The target is a bacterial DUF488 domain-containing protein.

Target sequence: MLYTASFYHPDHWVGTAYRISRAHPRGQRTNWETQPFLYPSRQLLTEYRDGDVDFAGLTERYREELRTNYNWEADFQDWLNSLKPDEDYTLLCFEPEGEPCHRRVAAAWLLETLPELKLGQMR

Starting nanobody (VHH), numbered sequentially along the chain: QVQLVESGGGLVQPGGSLRLSCAASGFSLYVYLMTWVRQAPGKGPEWIATIILGNEKYYADSTKGRFTISRDNAKNTLYLQMTSLKPEDTALYYCARLLSLRNSPLEFAYRGPGTQVTVSS

The predicted pose of the binder on its target:
Amino acid sequence: MLYTASFYHPDHWVGTAYRISRAHPRGQRTNWETQPFLYPSRQLLTEYRDGDVDFAGLTERYREELRTNYNWEADFQDWLNSLKPDEDYTLLCFEPEGEPCHRRVAAAWLLETLPELKLGQMR
Amino acid sequence: QVQLVESGGGLVQPGGSLRLSCAASGFSLYVYLMTWVRQAPGKGPEWIATIILGNEKYYADSTKGRFTISRDNAKNTLYLQMTSLKPEDTALYYCARLLSLRNSPLEFAYRGPGTQVTVSS
Repeated sequence: MLYTASFYHPDHWVGTAYRISRAHPRGQRTNWETQPFLYPSRQLLTEYRDGDVDFAGLTERYREELRTNYNWEADFQDWLNSLKPDEDYTLLCFEPEGEPCHRRVAAAWLLETLPELKLGQMR
Repeated sequence: QVQLVESGGGLVQPGGSLRLSCAASGFSLYVYLMTWVRQAPGKGPEWIATIILGNEKYYADSTKGRFTISRDNAKNTLYLQMTSLKPEDTALYYCARLLSLRNSPLEFAYRGPGTQVTVSS
């Protein structure tokens, strides 16, 4: 099943945890993998932080970035193929639970892309 | 171990139809860029069609409107439906897992051994 969670709630991490933000919390030992293909581009993050694009605009642009990564990068295709429907995965980033975050956009994109993958919970 | 095995080739008269199959094992074919290629005697390989994530399909001009790429995810099988066949369609047809869309459409990670299609009266 697929989950999303904050770095700050490790009790909500299920199965294999993937960091999908470029930064991570300082001073913590980590039990997460990285997935750089799910990082938003630096340009998109800058535009969002500067207010040049709202979250709806980030969502549209980020989904285009994910599609481009899939089309161009065999390593991303290999990672998608490695996701087993009977295993659990959690996507991690900084934002508090309930706040807008690209982790929910990435989870929705994965669920659309891999029909055998089931939603656990988005936090 | 990745394996691709084509079937469904044979002799057919001009104007006829064939459906080629490509059974995939060792990977989920719907995750990858899957393609059909043909090679006629004495010629280089010719890209025919590619299917990608979300059932997006791309066709070469030489066969568009006559050939249809499709897949069955439950059977992990790729198909090429060929109609209105011509003598110039005579070739070895093989399926392949394409490397990437930013590379040549003839750069494969894996390919099958192929199935012969002969169009002759």

All structures and outcomes here are computed predictions, with no affinity measured.

## Candidate 1

Replacing Leu53 with Ile in CDR2 and Ser100 with Thr in CDR3 is disfavored by the calculation. Leu53 rests against target Tyr70, Trp109 and Thr113, while Ser100 hydrogen-bonds to the backbone of target Trp72. The candidate has no reliable pose. Both new side chains branch close to the backbone and may fit awkwardly, but their effects cannot be separated. The starting sequence remains the working design.

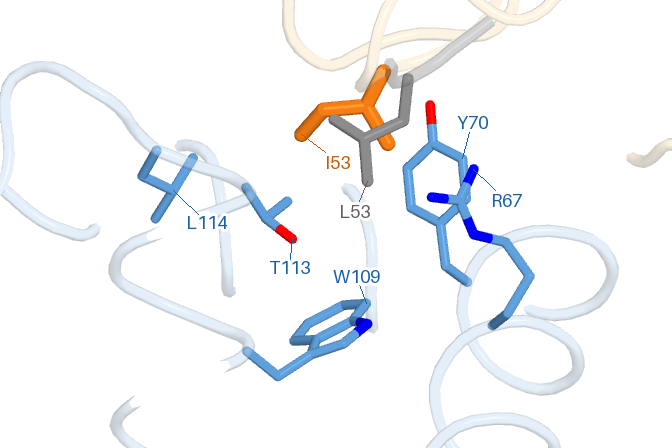
Leu53 to Ile, with the old side chain gray, the new one orange, and target residues including Tyr70, Trp109 and Thr113 blue. These views use one predicted model apiece and draw its polar contacts as dashes; the text follows the consensus of the predictions, so the two can differ.

## Candidate 2

With Ile52 to Met in CDR2, the modelled interface deteriorates. Ile52 only grazes target Tyr70 and Asn71, and the variant cannot be placed with confidence, so the contacts leave the loss unexplained. Ile52 stays.

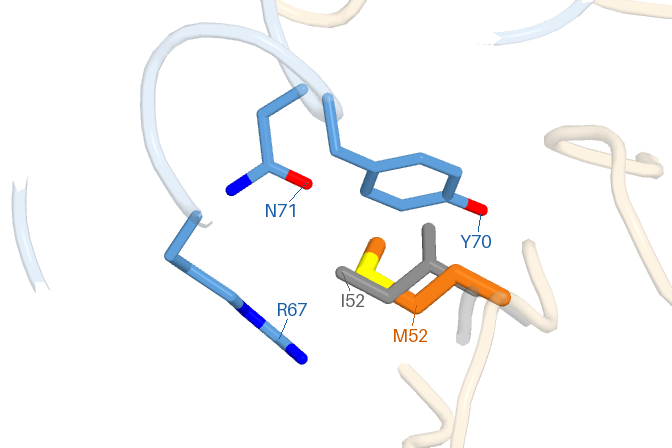
Ile52 to Met beside target Arg67, Tyr70 and Asn71.

## Candidate 3

Val31 to His and Tyr32 to Arg, both in CDR1, are together expected to hurt badly. Val31 lies against target Gln77, Leu80 and Asn81; Tyr32 covers target Gln77, Asp78 and Asn81 and hydrogen-bonds to Asp78. No dependable pose emerges. Arginine could in principle pair with Asp78, but the more polar pair probably sacrifices a close fit. Neither replacement is kept.

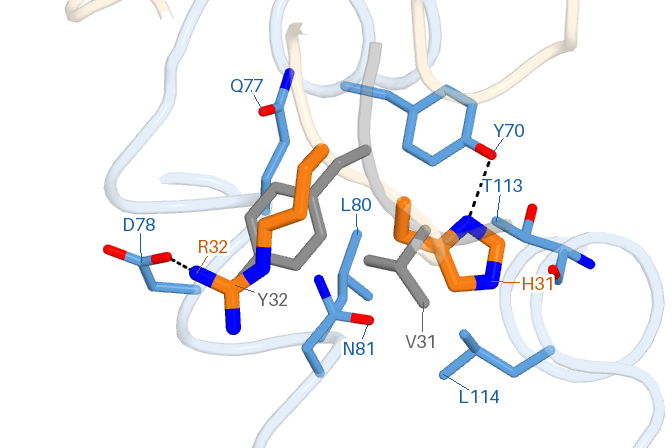
Val31 to His and Tyr32 to Arg near target Gln77, Asp78, Leu80 and Asn81.

## Candidate 4

Ser28 to Arg with Leu33 to Pro, both in CDR1, leaves the prediction essentially unchanged. Arg28 keeps serine's backbone hydrogen bond to target Asn81, adds hydrogen bonds to the target backbone at Leu80, Asn81 and Leu83, and forms a salt bridge with target Glu116. Position 33 trades target Tyr70 for Gln77, while binder Val31 and Leu53 lose contact with target Gln77 and Trp109, respectively. Gains and losses may cancel. The working design stays as it is.

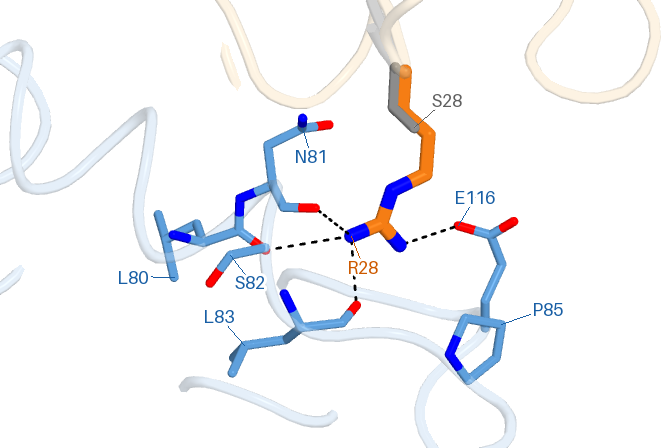
Ser28 to Arg with target Leu80, Asn81, Leu83 and Glu116.

## Candidate 5

The calculation favors Leu33 to Met in CDR1 combined with Gly54 to Phe in CDR2. Met33 sits against target Tyr70, as leucine does. Gly54 has no lasting contact, whereas Phe54 leans on target Glu112. The added ring plausibly buries more surface, though neither replacement is tested alone. Both enter the working design.

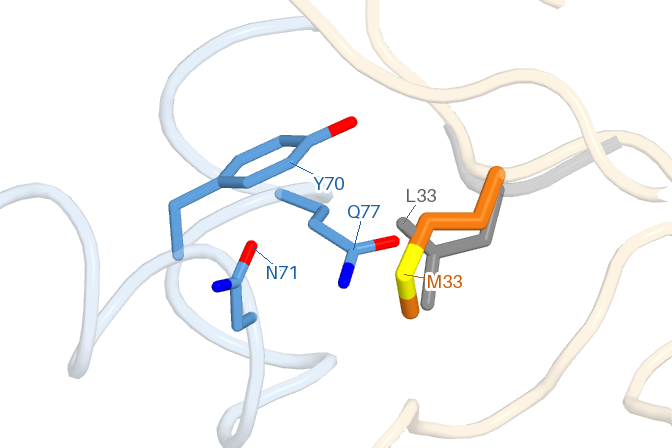
Leu33 to Met among target Tyr70, Asn71 and Gln77.

## Candidate 6

Changing Tyr30 to His in CDR1 improves the modelled interface. Tyrosine rests on target Leu114 and Pro115, while histidine only brushes them and Thr113. Elsewhere, binder Met33 and Leu99 gain backbone hydrogen bonds to target Gln77. The smaller ring may let the loops settle differently, since its own contacts do not explain the gain. His30 is carried forward.

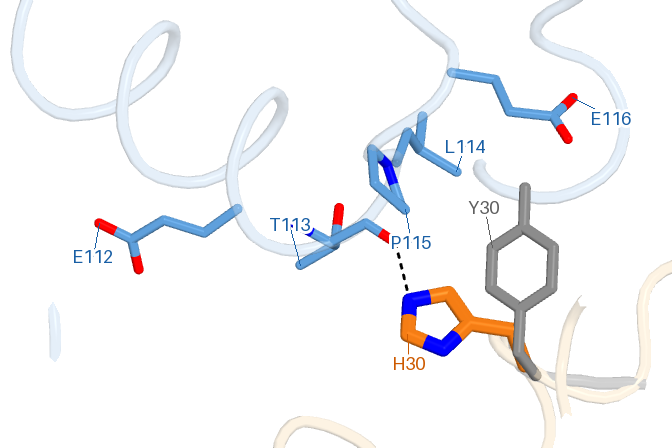
Tyr30 to His near target Thr113, Leu114, Pro115 and Glu116.

## Candidate 7

Leu98 to Tyr in CDR3 is strongly disfavored. Leu98 hardly reaches target Gln77, and the variant has no trustworthy placement. Lost contact explains little here; the larger ring might instead disturb the loop's own shape. The working design keeps Leu98.

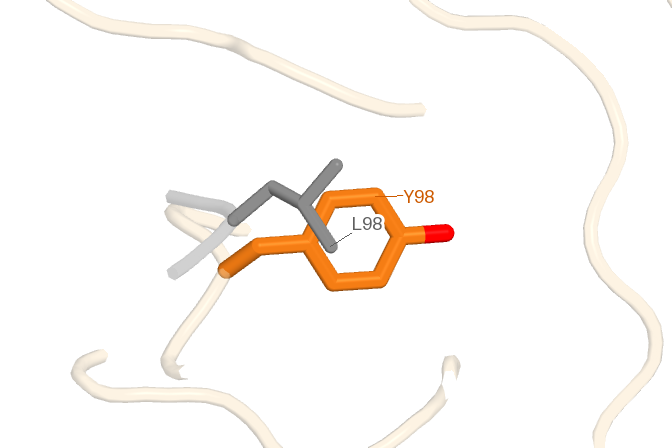
Leu98 to Tyr, laid onto the earlier design's pose, with no target residue close enough to be drawn.

## Candidate 8

After Tyr32 to His in CDR1 and Phe54 to Gln in CDR2, the modelled interface deteriorates sharply. In the working design, Tyr32 spans target Gln77, Asp78 and Asn81, and Phe54 now meets target Trp109 as well as Glu112. The candidate's pose is uncertain. Smaller polar side chains may cover these helical patches poorly, though either replacement could be responsible. Both are dropped.

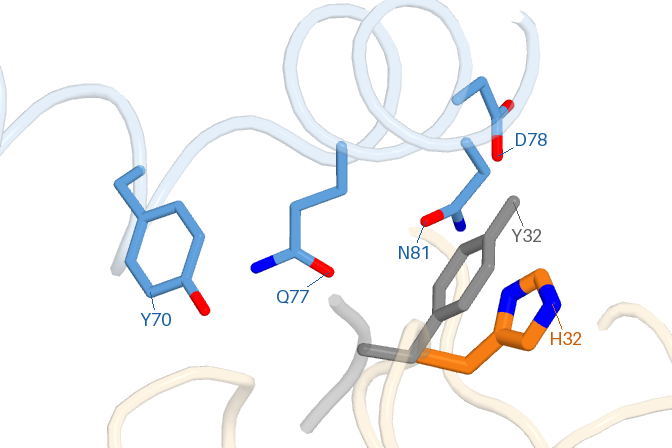
Tyr32 to His beside target Tyr70, Gln77, Asp78 and Asn81.

## Candidate 9

Phe54 to Tyr in CDR2 is expected to hurt severely. The replacement only adds a hydroxyl to the ring that lies against target Trp109 and Glu112, yet no convincing complex results. There may be no room or hydrogen-bond partner for that polar group. Phe54 is retained.

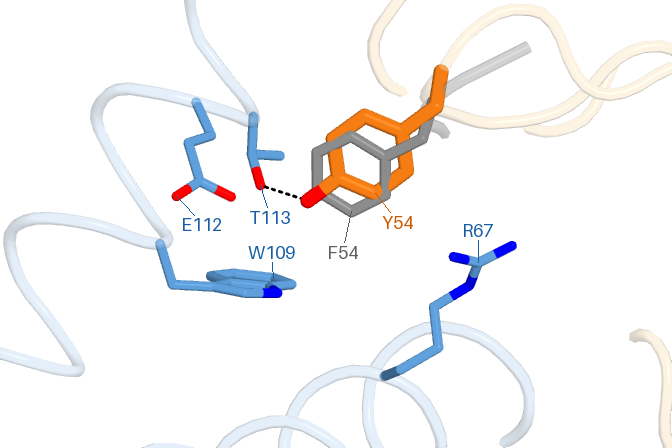
Phe54 to Tyr with target Arg67, Trp109, Glu112 and Thr113.

## Candidate 10

The calculation heavily disfavors the CDR2 pair Leu53 to Phe and Phe54 to Ser. The original residues together cover target Tyr70, Trp109, Glu112 and Thr113; their successors cannot be positioned reliably. Crowding at 53, lost nonpolar surface at 54, or both could account for this. The pair is set aside.

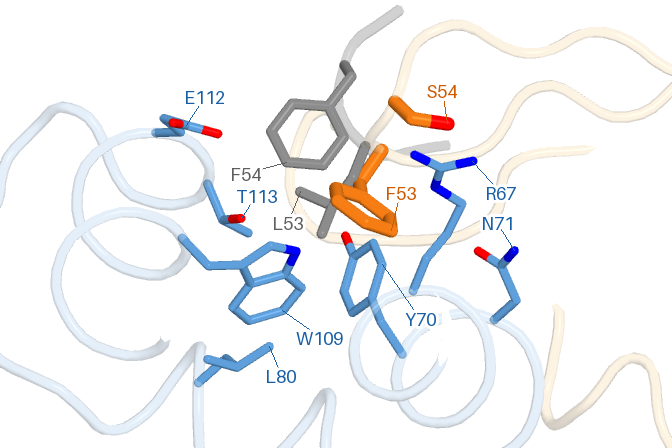
Leu53 to Phe and Phe54 to Ser near target Tyr70, Trp109, Glu112 and Thr113.

## Candidate 11

Met33 to Pro in CDR1 is disfavored. Methionine touches target Tyr70, Asn71 and Gln77 and makes a backbone hydrogen bond to Gln77; proline keeps only the packing against Gln77. Binder Leu99 also loses its bond to Gln77, and target Asp78 loses its contact with binder Tyr32 and its salt bridge to binder Arg97. Proline is short, rigid and lacks a backbone NH, so it may shift the neighboring loops. Met33 stays.

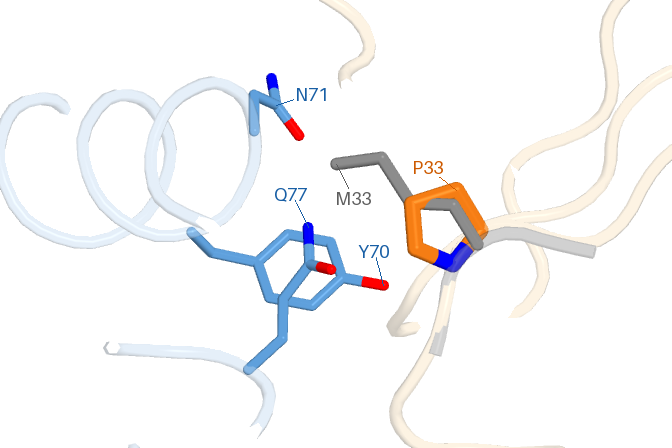
Met33 to Pro beside target Tyr70, Asn71 and Gln77.

## Candidate 12

With Val31 to Leu and Met33 to Asn in CDR1, the modelled interface deteriorates greatly. Leu31 preserves valine's contacts and also reaches target Leu114, but Asn33 only skims target Tyr70, Asn71 and Gln77. Binder Tyr32 gains a backbone hydrogen bond to Tyr70, while binder Leu99 loses its bond to Gln77. Lost packing at 33 is a plausible cause, although Leu31 cannot be cleared. Neither is adopted.

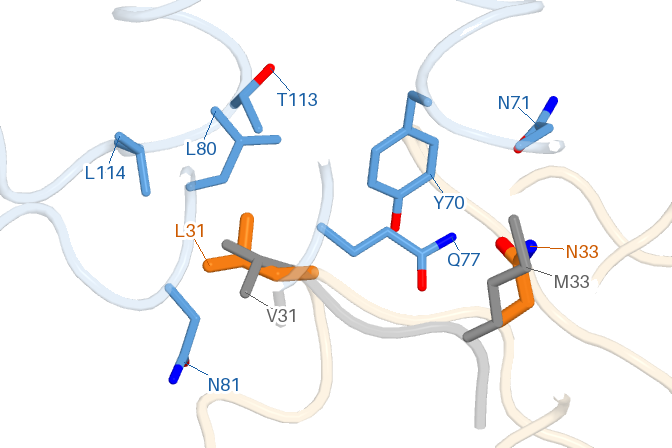
Val31 to Leu and Met33 to Asn among target Tyr70, Asn71, Gln77, Leu80 and Leu114.

## Candidate 13

Met33 to Phe in CDR1 is expected to hurt a great deal. No credible pose shows what becomes of methionine's contacts with target Tyr70, Asn71 and Gln77. Taken with proline and asparagine, this suggests that the site suits a flexible nonpolar chain, and that hydrophobicity alone is insufficient. The working design is unchanged.

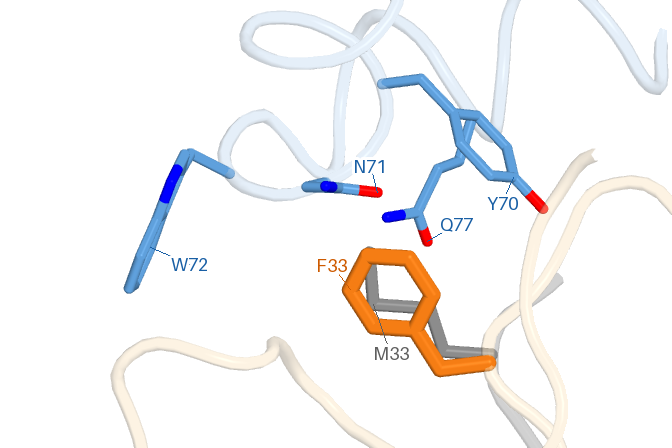
Met33 to Phe with target Tyr70, Asn71, Trp72 and Gln77.

## Candidate 14

The calculation disfavors Leu53 to Met in CDR2. Both side chains meet target Tyr70, Trp109 and Thr113. However, binder Phe54 loses target Trp109, and binder Met33 loses its packing and hydrogen bond with target Gln77, which binder Val31 now touches. Leucine's branched shape may hold its neighbors in better positions. Leu53 remains.

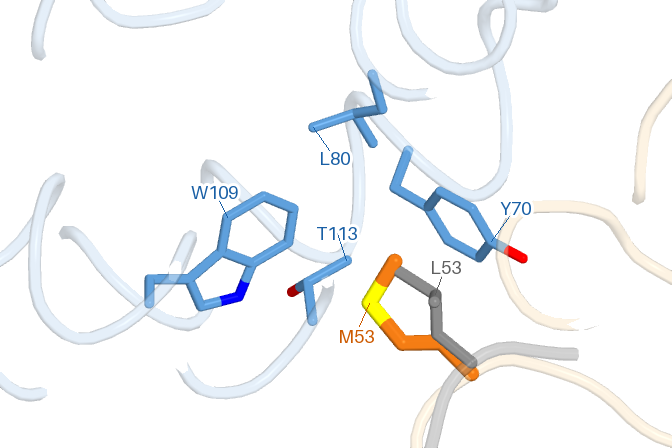
Leu53 to Met near target Tyr70, Leu80, Trp109 and Thr113.

## Candidate 15

Ile52 to Phe in CDR2 makes the modelled interface deteriorate steeply. Ile52 sits against target Tyr70 in the working design, and the variant's placement is unresolved. Since methionine is also disfavored here, the position may need a compact, branched side chain. Ile52 is kept.

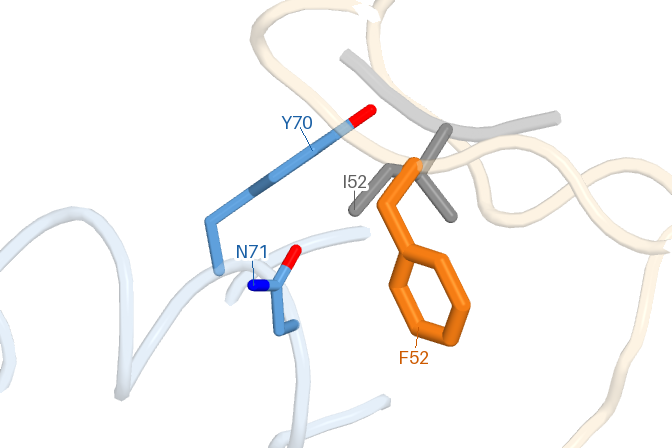
Ile52 to Phe beside target Tyr70 and Asn71.

## Candidate 16

Ser28 to Arg in CDR1, this time alone, is expected to help. Serine offers only a backbone hydrogen bond to target Asn81. Arginine keeps it, while its long, positive side chain bonds to the target backbone at Leu80, Asn81 and Leu83 and forms a salt bridge with target Glu116. Binder His30 also gains a hydrogen bond to Glu116. Binder Met33 and Leu99 lose their bonds to target Gln77, though binder Val31 regains contact there. The result suggests that Pro33 offsets arginine's benefit in candidate 4, although the backgrounds differ. Arg28 joins the working design.

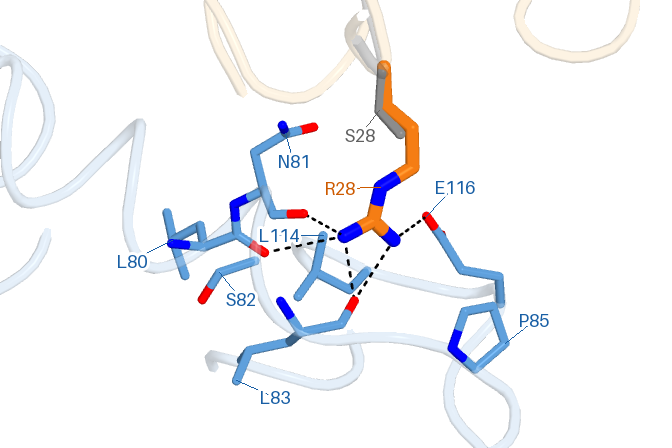
Ser28 to Arg among target Leu80, Asn81, Leu83 and Glu116.

## The resulting design

Candidate 16 is the best of the series, carrying Ser28 to Arg, Tyr30 to His, Leu33 to Met and Gly54 to Phe. The calculation favors it over the start by a wide margin, with moderate confidence in the predicted interface.

Final sequence: QVQLVESGGGLVQPGGSLRLSCAASGFRLHVYMMTWVRQAPGKGPEWIATIILFNEKYYADSTKGRFTISRDNAKNTLYLQMTSLKPEDTALYYCARLLSLRNSPLEFAYRGPGTQVTVSS

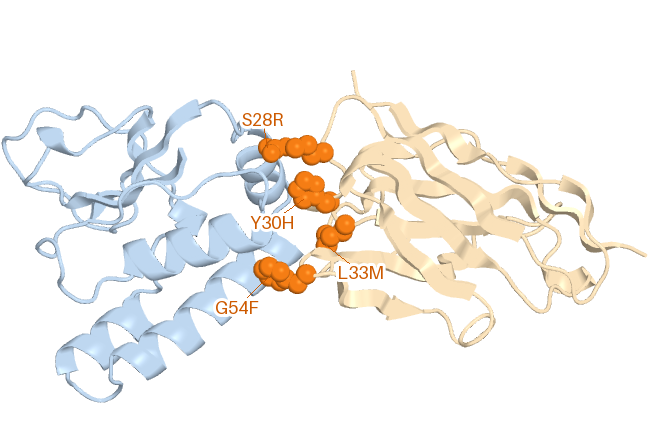
The whole final complex, with the target pale blue, the binder pale orange, and side chains that differ from the start as orange spheres.

## What this target wants

In CDR1, the predictions favor arginine at 28, reaching target Glu116 and the backbone at the end of a helix, and histidine over tyrosine at 30. Binder Val31 and Tyr32 provide a small nonpolar group and a hydrogen-bonding ring against target Gln77, Asp78, Leu80 and Asn81, although both are varied only in pairs. Position 33 appears to need a flexible nonpolar chain such as methionine against target Tyr70 and Asn71.

In CDR2, they favor closely fitted hydrophobic shapes: compact Ile52, Leu53 against target Tyr70, Trp109 and Thr113, and Phe54 against target Trp109 and Glu112.

Around these, modelled salt bridges join binder Glu56, Arg97 and Arg102 to target Arg67, Asp78 and Glu73, respectively, and binder Ser100 and Leu101 hydrogen-bond to the target backbone at Trp72 and Asn71. None of these positions is tested alone.

The predictions disfavor phenylalanine at 33 or 52, tyrosine at 54 or 98, proline at 33, and methionine at 52 or 53. At the hydrophobic positions, even a chemically similar replacement can be expected to hurt when its shape differs.